# Tuning a helical minibinder against a winged helix protein

A leucine one place from the end of the target's chain lay where both helices of a 94-residue minibinder could reach it. The target was a winged helix DNA-binding domain-containing protein, and the site was a largely hydrophobic, helical surface with charged edges.

Target sequence: MKNPIENLNKIFDSRIRLGIMSAVMVNEGLNFNELKELIEVTDGNLASHLKTLEENEFIKVKKGFIGRKTNTTYSITKTGEKAFRTHLEALEQMIRKLG

Starting binder: DDEEEDEEELKILLHFLHKALRAAFRLLRFFLEFVRKIRKRKKEDDDDDDEEEEKIFRKMFKAIIEFFIALLRILRPLLKFYYEMKEEREEEKQ

The two are predicted to dock like this:
């Protein structure tokens, strides 16, 4: 295939999904409001992208407590981490082939 | 040939963006360990007055993430454009 860019994972075509994955890659867990603060996005749009990432098993929801209050956080899975690293490595290999 | 010179300039730009991307990723990993140490210290101490310092680090962290995303978002279409230019030149030479 002359243009290998077409083999890249389409999940990472969205600014919002890239933002979510980058944030959870470097933090163990983030709640909805923390993600919204880090990424300029509407509530509905963020929820939709989080659902997409969860459905692809790139992130997981952890339900816990801070004291007696519920606390829901979003964290990267091993599948998501591997997919993100593979994406970055694919870009690197394409650039290395440039010479 | 103007097209061949433009292709070489784009190749140089792609290599530069890649180096910047790697540097940004290394900085993100370094900041991960730093933030984790701050969060751990806050949980183990009594109340502390480091909330203003944490706000500053959080803003810096957000800026680094935004820069990393911007580099990723620029790199893909530039790579696509480069390979399309190269494909067109190969077809013209045939």
């Amino acid at each position: 295939m002359k243009n290998p860019i077409e083999n890249l994972n389409k999940i990472f075509d969205s600014r919002i999904r890239l933002g979510i994955m980058s944030a959870v890659m470097v933090n163990e867990g983030l709640n909805f409001n923390e993600l919204k603060e880090l990424i300029e996005v509407t509530d509905g749009n963020l929820a939709s992208h989080l659902k997409t990432l969860e459905e692809n098993e790139f992130i997981k929801v952890k339900k816990g407590f801070i004291g007696r209050k519920t606390n829901t956080t979003y964290s990267i899975t091993k599948t998501g981490e591997k997919a993100f690293r593979t994406h970055l490595e694919a870009l690197e290999q394409m650039i290395r082939k440039l010479g | 040939d103007d097209e061949e010179e433009d292709e070489e300039e784009l190749k140089i730009l792609l290599h530069f963006l890649h180096k910047a991307l790697r540097a940004a990723f290394r900085l993100l990993r370094f900041f991960l360990e730093f933030v984790r140490k701050i969060r751990k210290r806050k949980k183990e101490d009594d109340d502390d007055d480091d909330e203003e310092e944490e706000k500053i680090f959080r803003k810096m962290f957000k800026a680094i993430i935004e820069f990393f995303i911007a580099l990723l978002r620029i790199l893909r279409p530039l790579l696509k454009f480069y390979y399309e230019m190269k494909e067109e030149r190969e077809e013209e030479k045939q």

That leucine, target Leu98, met binder Lys11 and Leu14 on helix 1 and Tyr82 and Tyr83 on helix 2. Each step made two mutations in the running best, initially the starting binder. All structures were predicted, and binding changes were computed from them rather than measured.

Step 1. Phe25 to Ile changed a helix 1 residue resting on target Leu88, and Glu90 to Trp changed a helix 2 residue with no lasting target contact. The pair was predicted to be deleterious. The variant could not be placed reliably on the target, leaving the cause unknown.

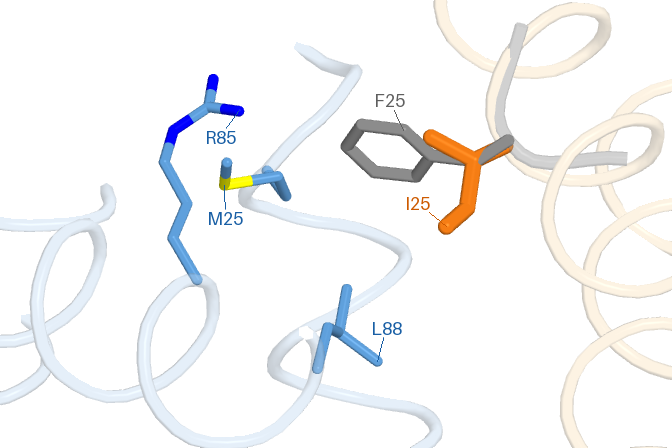
Phe25 to Ile near target Met25, Arg85 and Leu88, with the old side chain gray, the new one orange and target residues blue. Here and below, any dashes link polar atoms that lie close in one sampled model; the description keeps to bonds found in a majority of the models.

Step 2. On helix 2, Phe61 to Asn removed a ring touching target Val26. Tyr83 to Phe altered one that lay against target Pro4, Met94 and Leu98 and hydrogen-bonded to the Met94 backbone. The result was a poorer predicted binder, with no dependable pose. Losing the hydrophobic ring at 61 may have been the larger disturbance.

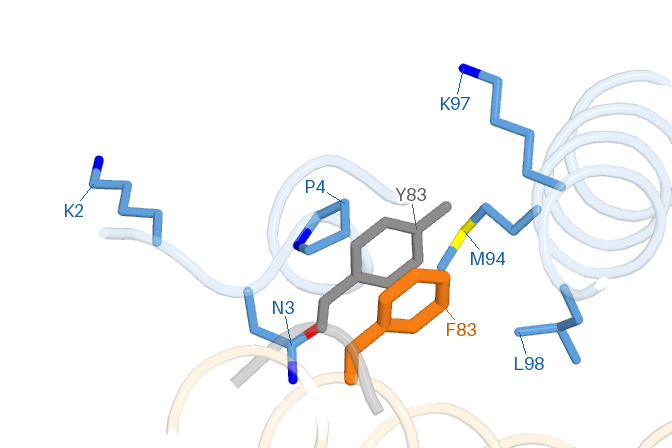
Tyr83 to Phe beside target Pro4, Met94 and Leu98.

Step 3. Tyr83 to Gln replaced the same tyrosine, while Glu66 to Trp enlarged a helix 2 residue that grazed target Leu38. Together they were predicted to impair binding severely. The binder's placement became uncertain, perhaps because glutamine could not supply the packing of a ring, though the tryptophan may also have interfered.

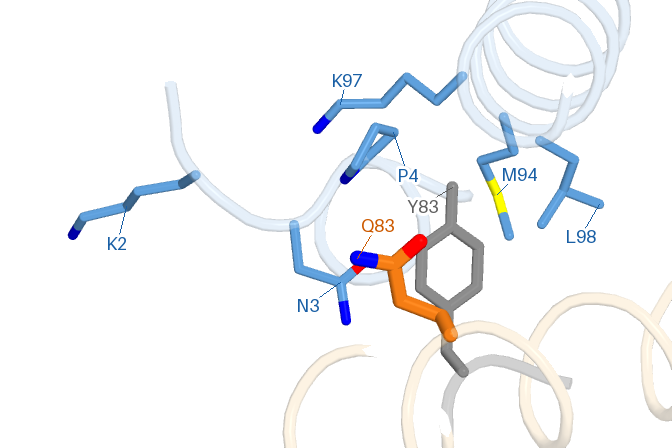
Tyr83 to Gln beside target Pro4, Met94 and Leu98.

Step 4. Leu32 to His changed a helix 1 contact with target Val26. Arg76 to Gln replaced a helix 2 residue that touched target Ile5 and Leu8 and formed a salt bridge with Asp13, close to the target's positive Lys10. This variant was superior by the score and became the running best. His32 lay against target Val26 and Asn27 and hydrogen-bonded to the Val26 backbone, while Gln76 bonded to target His87 and touched Leu91. The new hydrogen bonds and relief of charge repulsion plausibly outweighed the lost salt bridge.

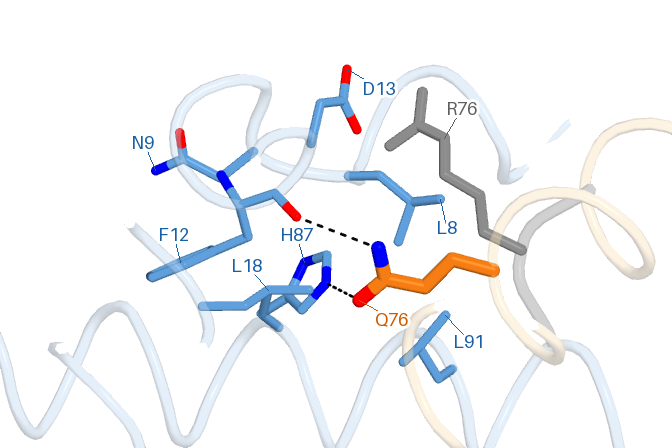
Arg76 to Gln among target Leu8, Asp13, His87 and Leu91.

Step 5. Lys11 to Tyr replaced a residue that touched target Leu98 and hydrogen-bonded to its backbone, and Phe68 to Val shrank a helix 2 residue against target Ser22. The mutations were expected to reduce affinity. Tyr11 reached target Leu98 and Gly99 without the hydrogen bond, and Val68 only brushed Ser22. Although binder Ile65 picked up that serine, valine probably left space unfilled.

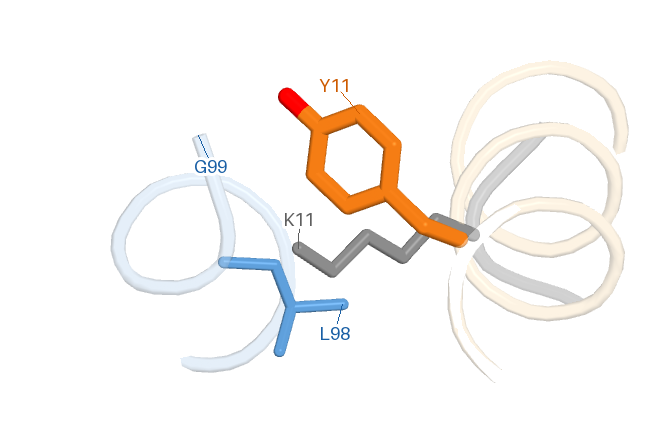
Lys11 to Tyr beside target Leu98 and Gly99.

Step 6. Gln76 to Ile replaced the partner of target His87, and Leu79 to Phe enlarged a helix 2 residue set against target Leu91, Met94 and Ile95. The variant was inferior by the score. Ile76 touched target Ile5 and Leu8 but could not hydrogen-bond. Phe79 spread to target Pro4, Ile5 and Leu98, while binder Tyr83 lost its hold on target Met94 and Leu98, suggesting that the rings competed for room.

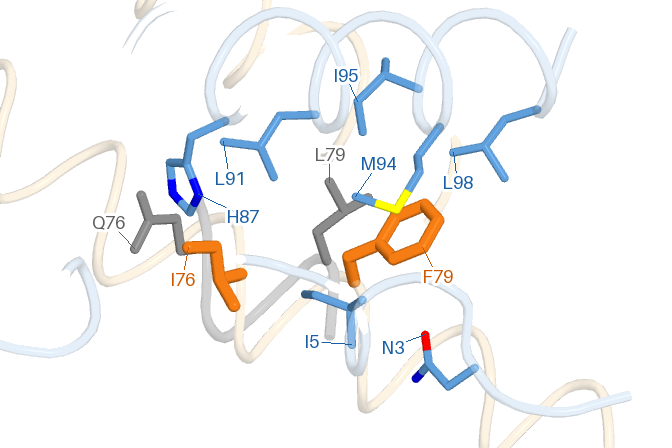
Leu79 to Phe and Gln76 to Ile among target Ile5, His87, Leu91 and Met94.

Step 7. On helix 1, His18 to Leu changed a contact with target Glu92 and Ile95, and Arg36 to Lys changed a glancing one with target Glu28. The pair was predicted to be neutral and was not kept. Leu18 retained the histidine's partners, suggesting some tolerance there, and Lys36 had no stable contact. Binder Arg22 gained a salt bridge to target Glu92, while binder Leu14 left target Leu98.

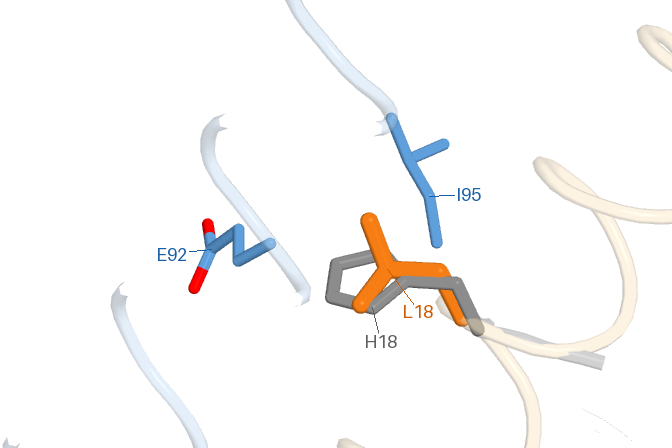
His18 to Leu beside target Glu92 and Ile95.

Step 8. On helix 2, Ile69 to Met altered a contact with target Arg15 and Gly19, and Lys80 to Phe altered one with target Ile5. A much poorer predicted binder resulted. Phe80 added target Leu8 and Met94, but Met69 kept only Gly19, and binder Arg73 came near the like charge of target Arg15. Branched isoleucine may have suited the surface over the glycine better, though neither mutation was tested alone.

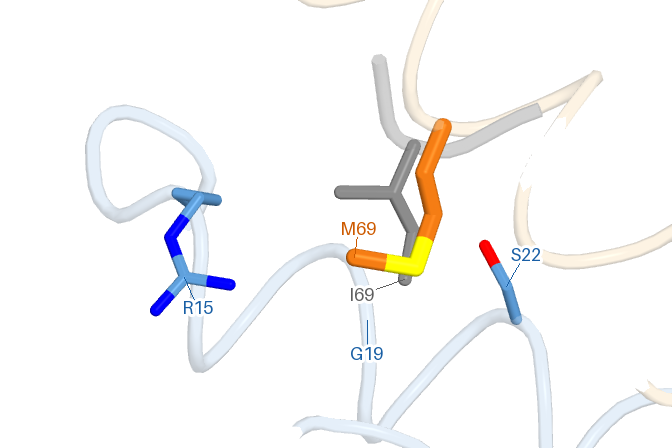
Ile69 to Met near target Arg15, Gly19 and Ser22.

Step 9. Lys11 to Glu reversed the charge beside target Leu98, and His32 to Trp enlarged the ring against target Val26 and Asn27. These changes were predicted to impair binding. Glu11 shifted its hydrogen bond to the backbone of target Gly99. Trp32 kept the packing but lost the bond to the Val26 backbone, which extra bulk may not have repaid.

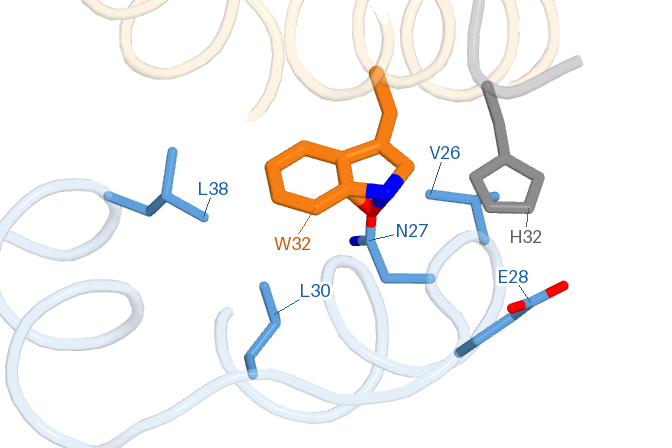
His32 to Trp near target Val26, Asn27 and Glu28.

Step 10. Leu14 to Gln put a polar group at a contact with target Leu98, and Phe25 to Val shortened a residue that by now only skimmed target Met25. The combination was predicted to be strongly deleterious. No trustworthy pose emerged, but reduced hydrophobic bulk could have weakened the interface or the binder's own fold.

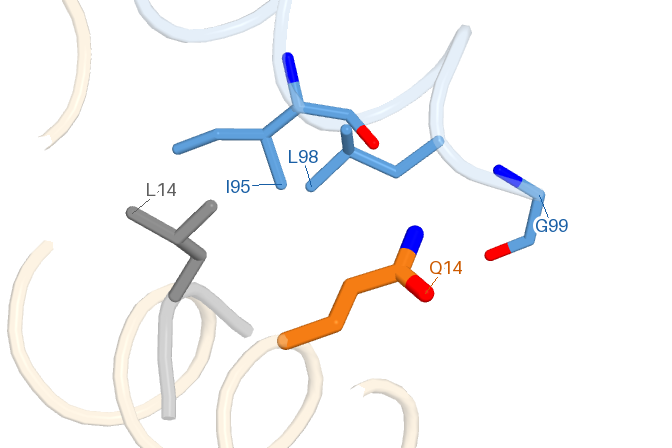
Leu14 to Gln, laid onto the earlier design's pose, near target Ile95, Leu98 and Gly99.

Step 11. His18 to Leu, facing target Glu92 and Ile95, returned with Tyr82 to Arg, which replaced a ring on target Leu98. Affinity was expected to fall. Both new residues kept those partners, but binder Lys11 and Tyr83 lost their hydrogen bonds to the target backbone. Since Leu18 had been tolerated in step 7, Arg82 was the likelier cause.

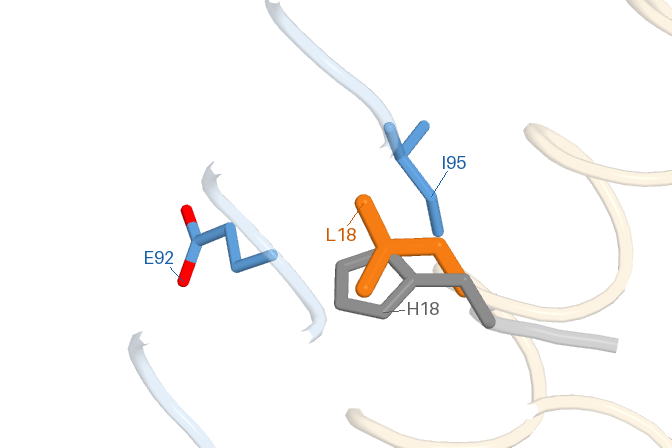
His18 to Leu with target Glu92 and Ile95.

Step 12. Leu79 to Phe, facing target Leu91, Met94 and Ile95, came with Lys80 to Arg, next to target Ile5. The variant was far inferior by the score, and its pose was unresolved. Crowding by Phe79 would fit both this result and step 6, although arginine may have contributed.

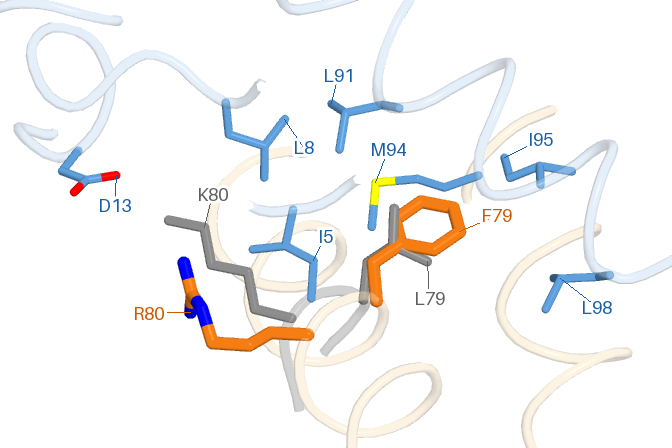
Leu79 to Phe and Lys80 to Arg among target Ile5, Leu91, Met94 and Ile95.

Step 13. Pro77 to Ala changed a helix 2 residue with no consistent target contact. Tyr83 to Phe removed the hydroxyl from the ring that hydrogen-bonded to the backbone of target Met94. The pair was predicted to be beneficial and was carried forward. Phe83 still lay against target Pro4, Met94 and Leu98, and binder Lys62 gained a salt bridge to target Glu40. Ala77 stayed off the target, but may have steadied the helix by restoring the backbone NH that proline lacks.

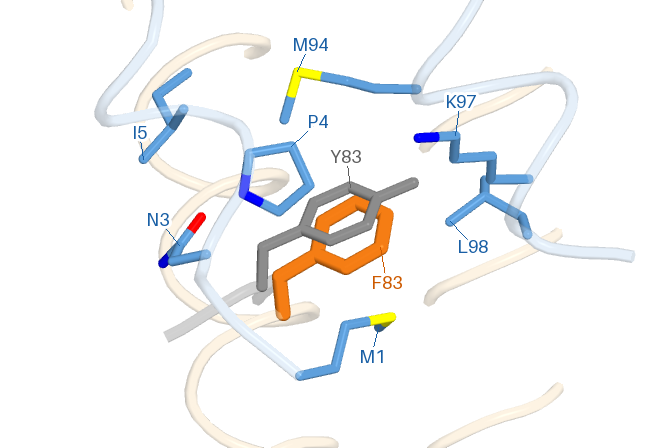
Tyr83 to Phe among target Pro4, Ile5, Met94 and Leu98.

Step 14. On helix 1, His15 to Arg changed a contact with target Ile95 and Leu98, and Arg29 to Ala removed a positive charge near target Arg85. Predicted binding was essentially unchanged, so the running best stood. Arg15 traded Ile95 for a hydrogen bond to the backbone of target Gly99, and Ala29 grazed target Val26. Lost packing may have offset the reduced repulsion.

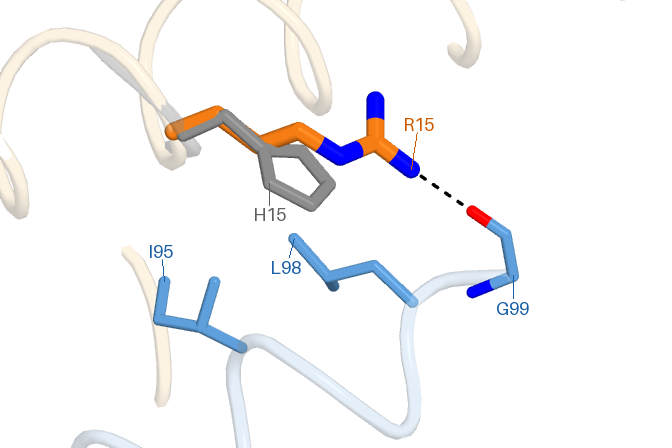
His15 to Arg near target Ile95, Leu98 and Gly99.

Step 15. His18 to Arg added charge beside target Glu92 and Ile95. Lys80 to Ser shortened a residue that touched target Ile5 and bonded through its backbone to target Asn3. The effect was predicted to be neutral, and neither was kept. Ser80 retained both partners. Arg18 formed a salt bridge with Glu92 but approached target Arg96, so attraction and repulsion may have cancelled.

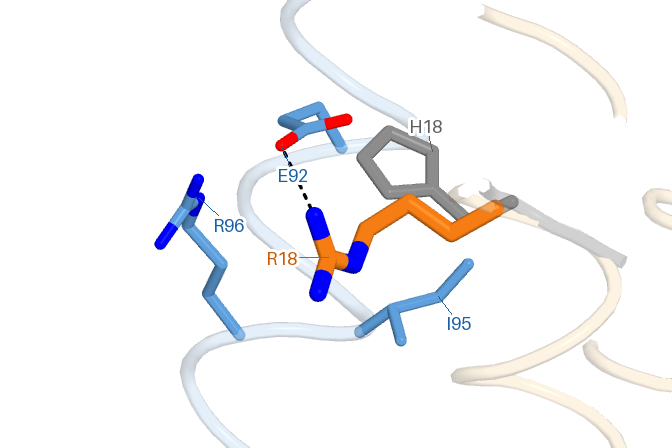
His18 to Arg near target Glu92, Ile95 and Arg96.

Step 16. Leu14 to Phe enlarged the residue on target Leu98, and His18 to Tyr enlarged the one on target Glu92 and Ile95. This gave a poorer predicted binder. Phe14 added Ile95 and Tyr18 hydrogen-bonded to Glu92, so their own contacts did not explain it. The binder may have shifted, since its His15 left target Leu98 and its Lys62 lost the salt bridge to target Glu40.

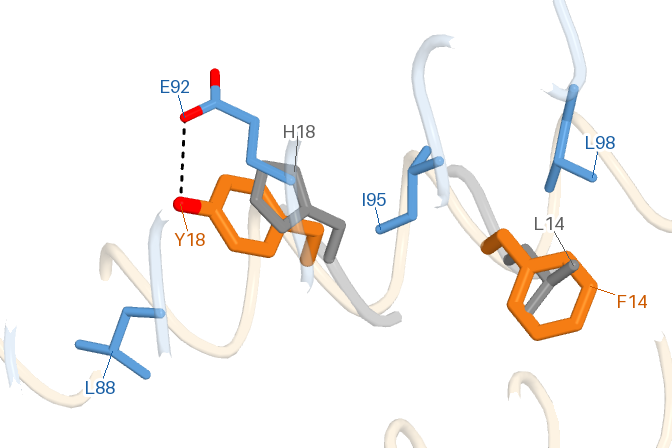
His18 to Tyr and Leu14 to Phe near target Glu92, Ile95 and Leu98.

Step 17. Phe68 to Tyr added a hydroxyl to a ring against target Ser22 and Phe84, and Phe83 to Leu removed the ring against target Pro4, Met94 and Leu98. The pair was expected to reduce affinity sharply. With no reliable pose to inspect, a buried hydroxyl at 68 and poorer filling at 83 were both possible causes.

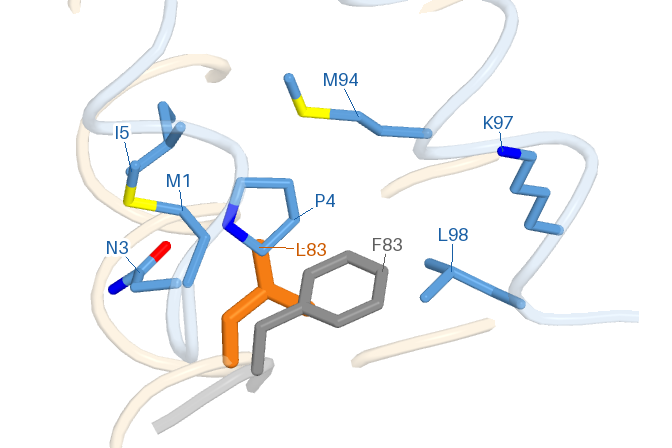
Phe83 to Leu among target Pro4, Met94 and Leu98.

Step 18. Arg29 to Gln removed the charge near target Arg85, and Lys80 to Trp replaced the residue touching target Asn3 and Ile5. These mutations were predicted to improve binding and entered the running best. Gln29 brushed target Val26. Trp80 kept the backbone hydrogen bond and covered both Asn3 and Ile5, which binder Glu84 and Leu79 respectively also reached. A closer fit at the target's N-terminus, less repulsion, or both may have helped.

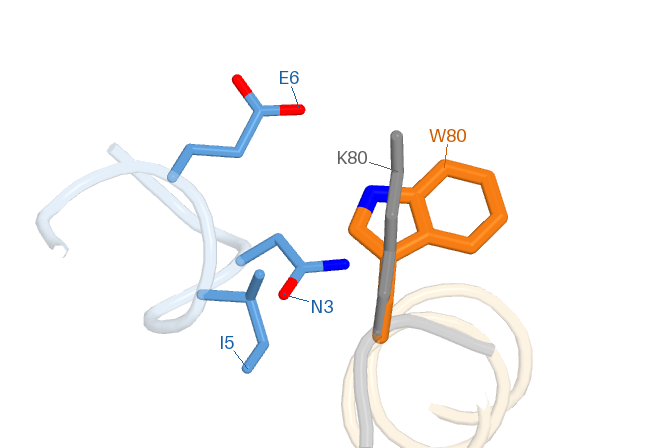
Lys80 to Trp beside target Asn3, Ile5 and Glu6.

The overall best design carried Arg29 to Gln, Leu32 to His, Arg76 to Gln, Pro77 to Ala, Lys80 to Trp and Tyr83 to Phe. It was a far better predicted binder than the start, with a confidently modelled interface.

Final binder: DDEEEDEEELKILLHFLHKALRAAFRLLQFFHEFVRKIRKRKKEDDDDDDEEEEKIFRKMFKAIIEFFIALLRILQALLWFYFEMKEEREEEKQ

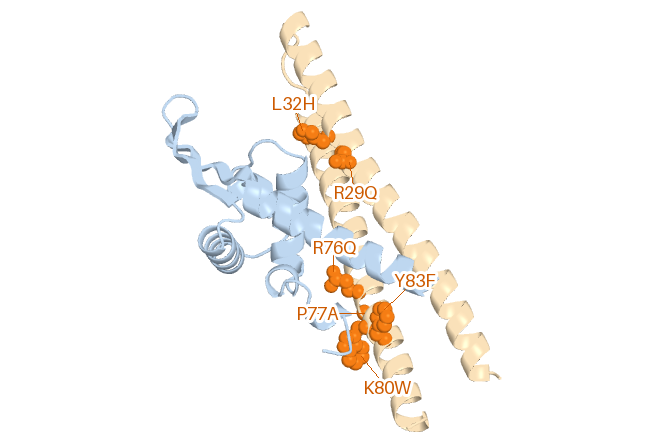
The final complex, with the target pale blue, the binder pale orange and side chains that differ from the start as orange spheres.

Because mutations came in pairs, single-position preferences remained inferences. The predictions favored hydrophobic cover over target Met94, Ile95 and Leu98, supplied by leucines at binder positions 14 and 79 and aromatic rings at 82 and 83. They also favored keeping binder Phe68 and Ile69 against target Leu18, Gly19, Ser22 and Phe84.

Around that core, they favored well-placed hydrogen bonds, from binder His32 to target Val26 and Asn27 and from binder Gln76 to target His87. Tryptophan at 80 over target Asn3 and Ile5, helix-friendly alanine at 77 and uncharged glutamine at 29 completed the preferred set, while position 18 tolerated leucine or arginine. The changes to avoid, by these predictions, were enlarging Leu79 or His32, making Leu14 polar or bulky, and removing the binder's rings at 25, 61, 68, 82 or 83.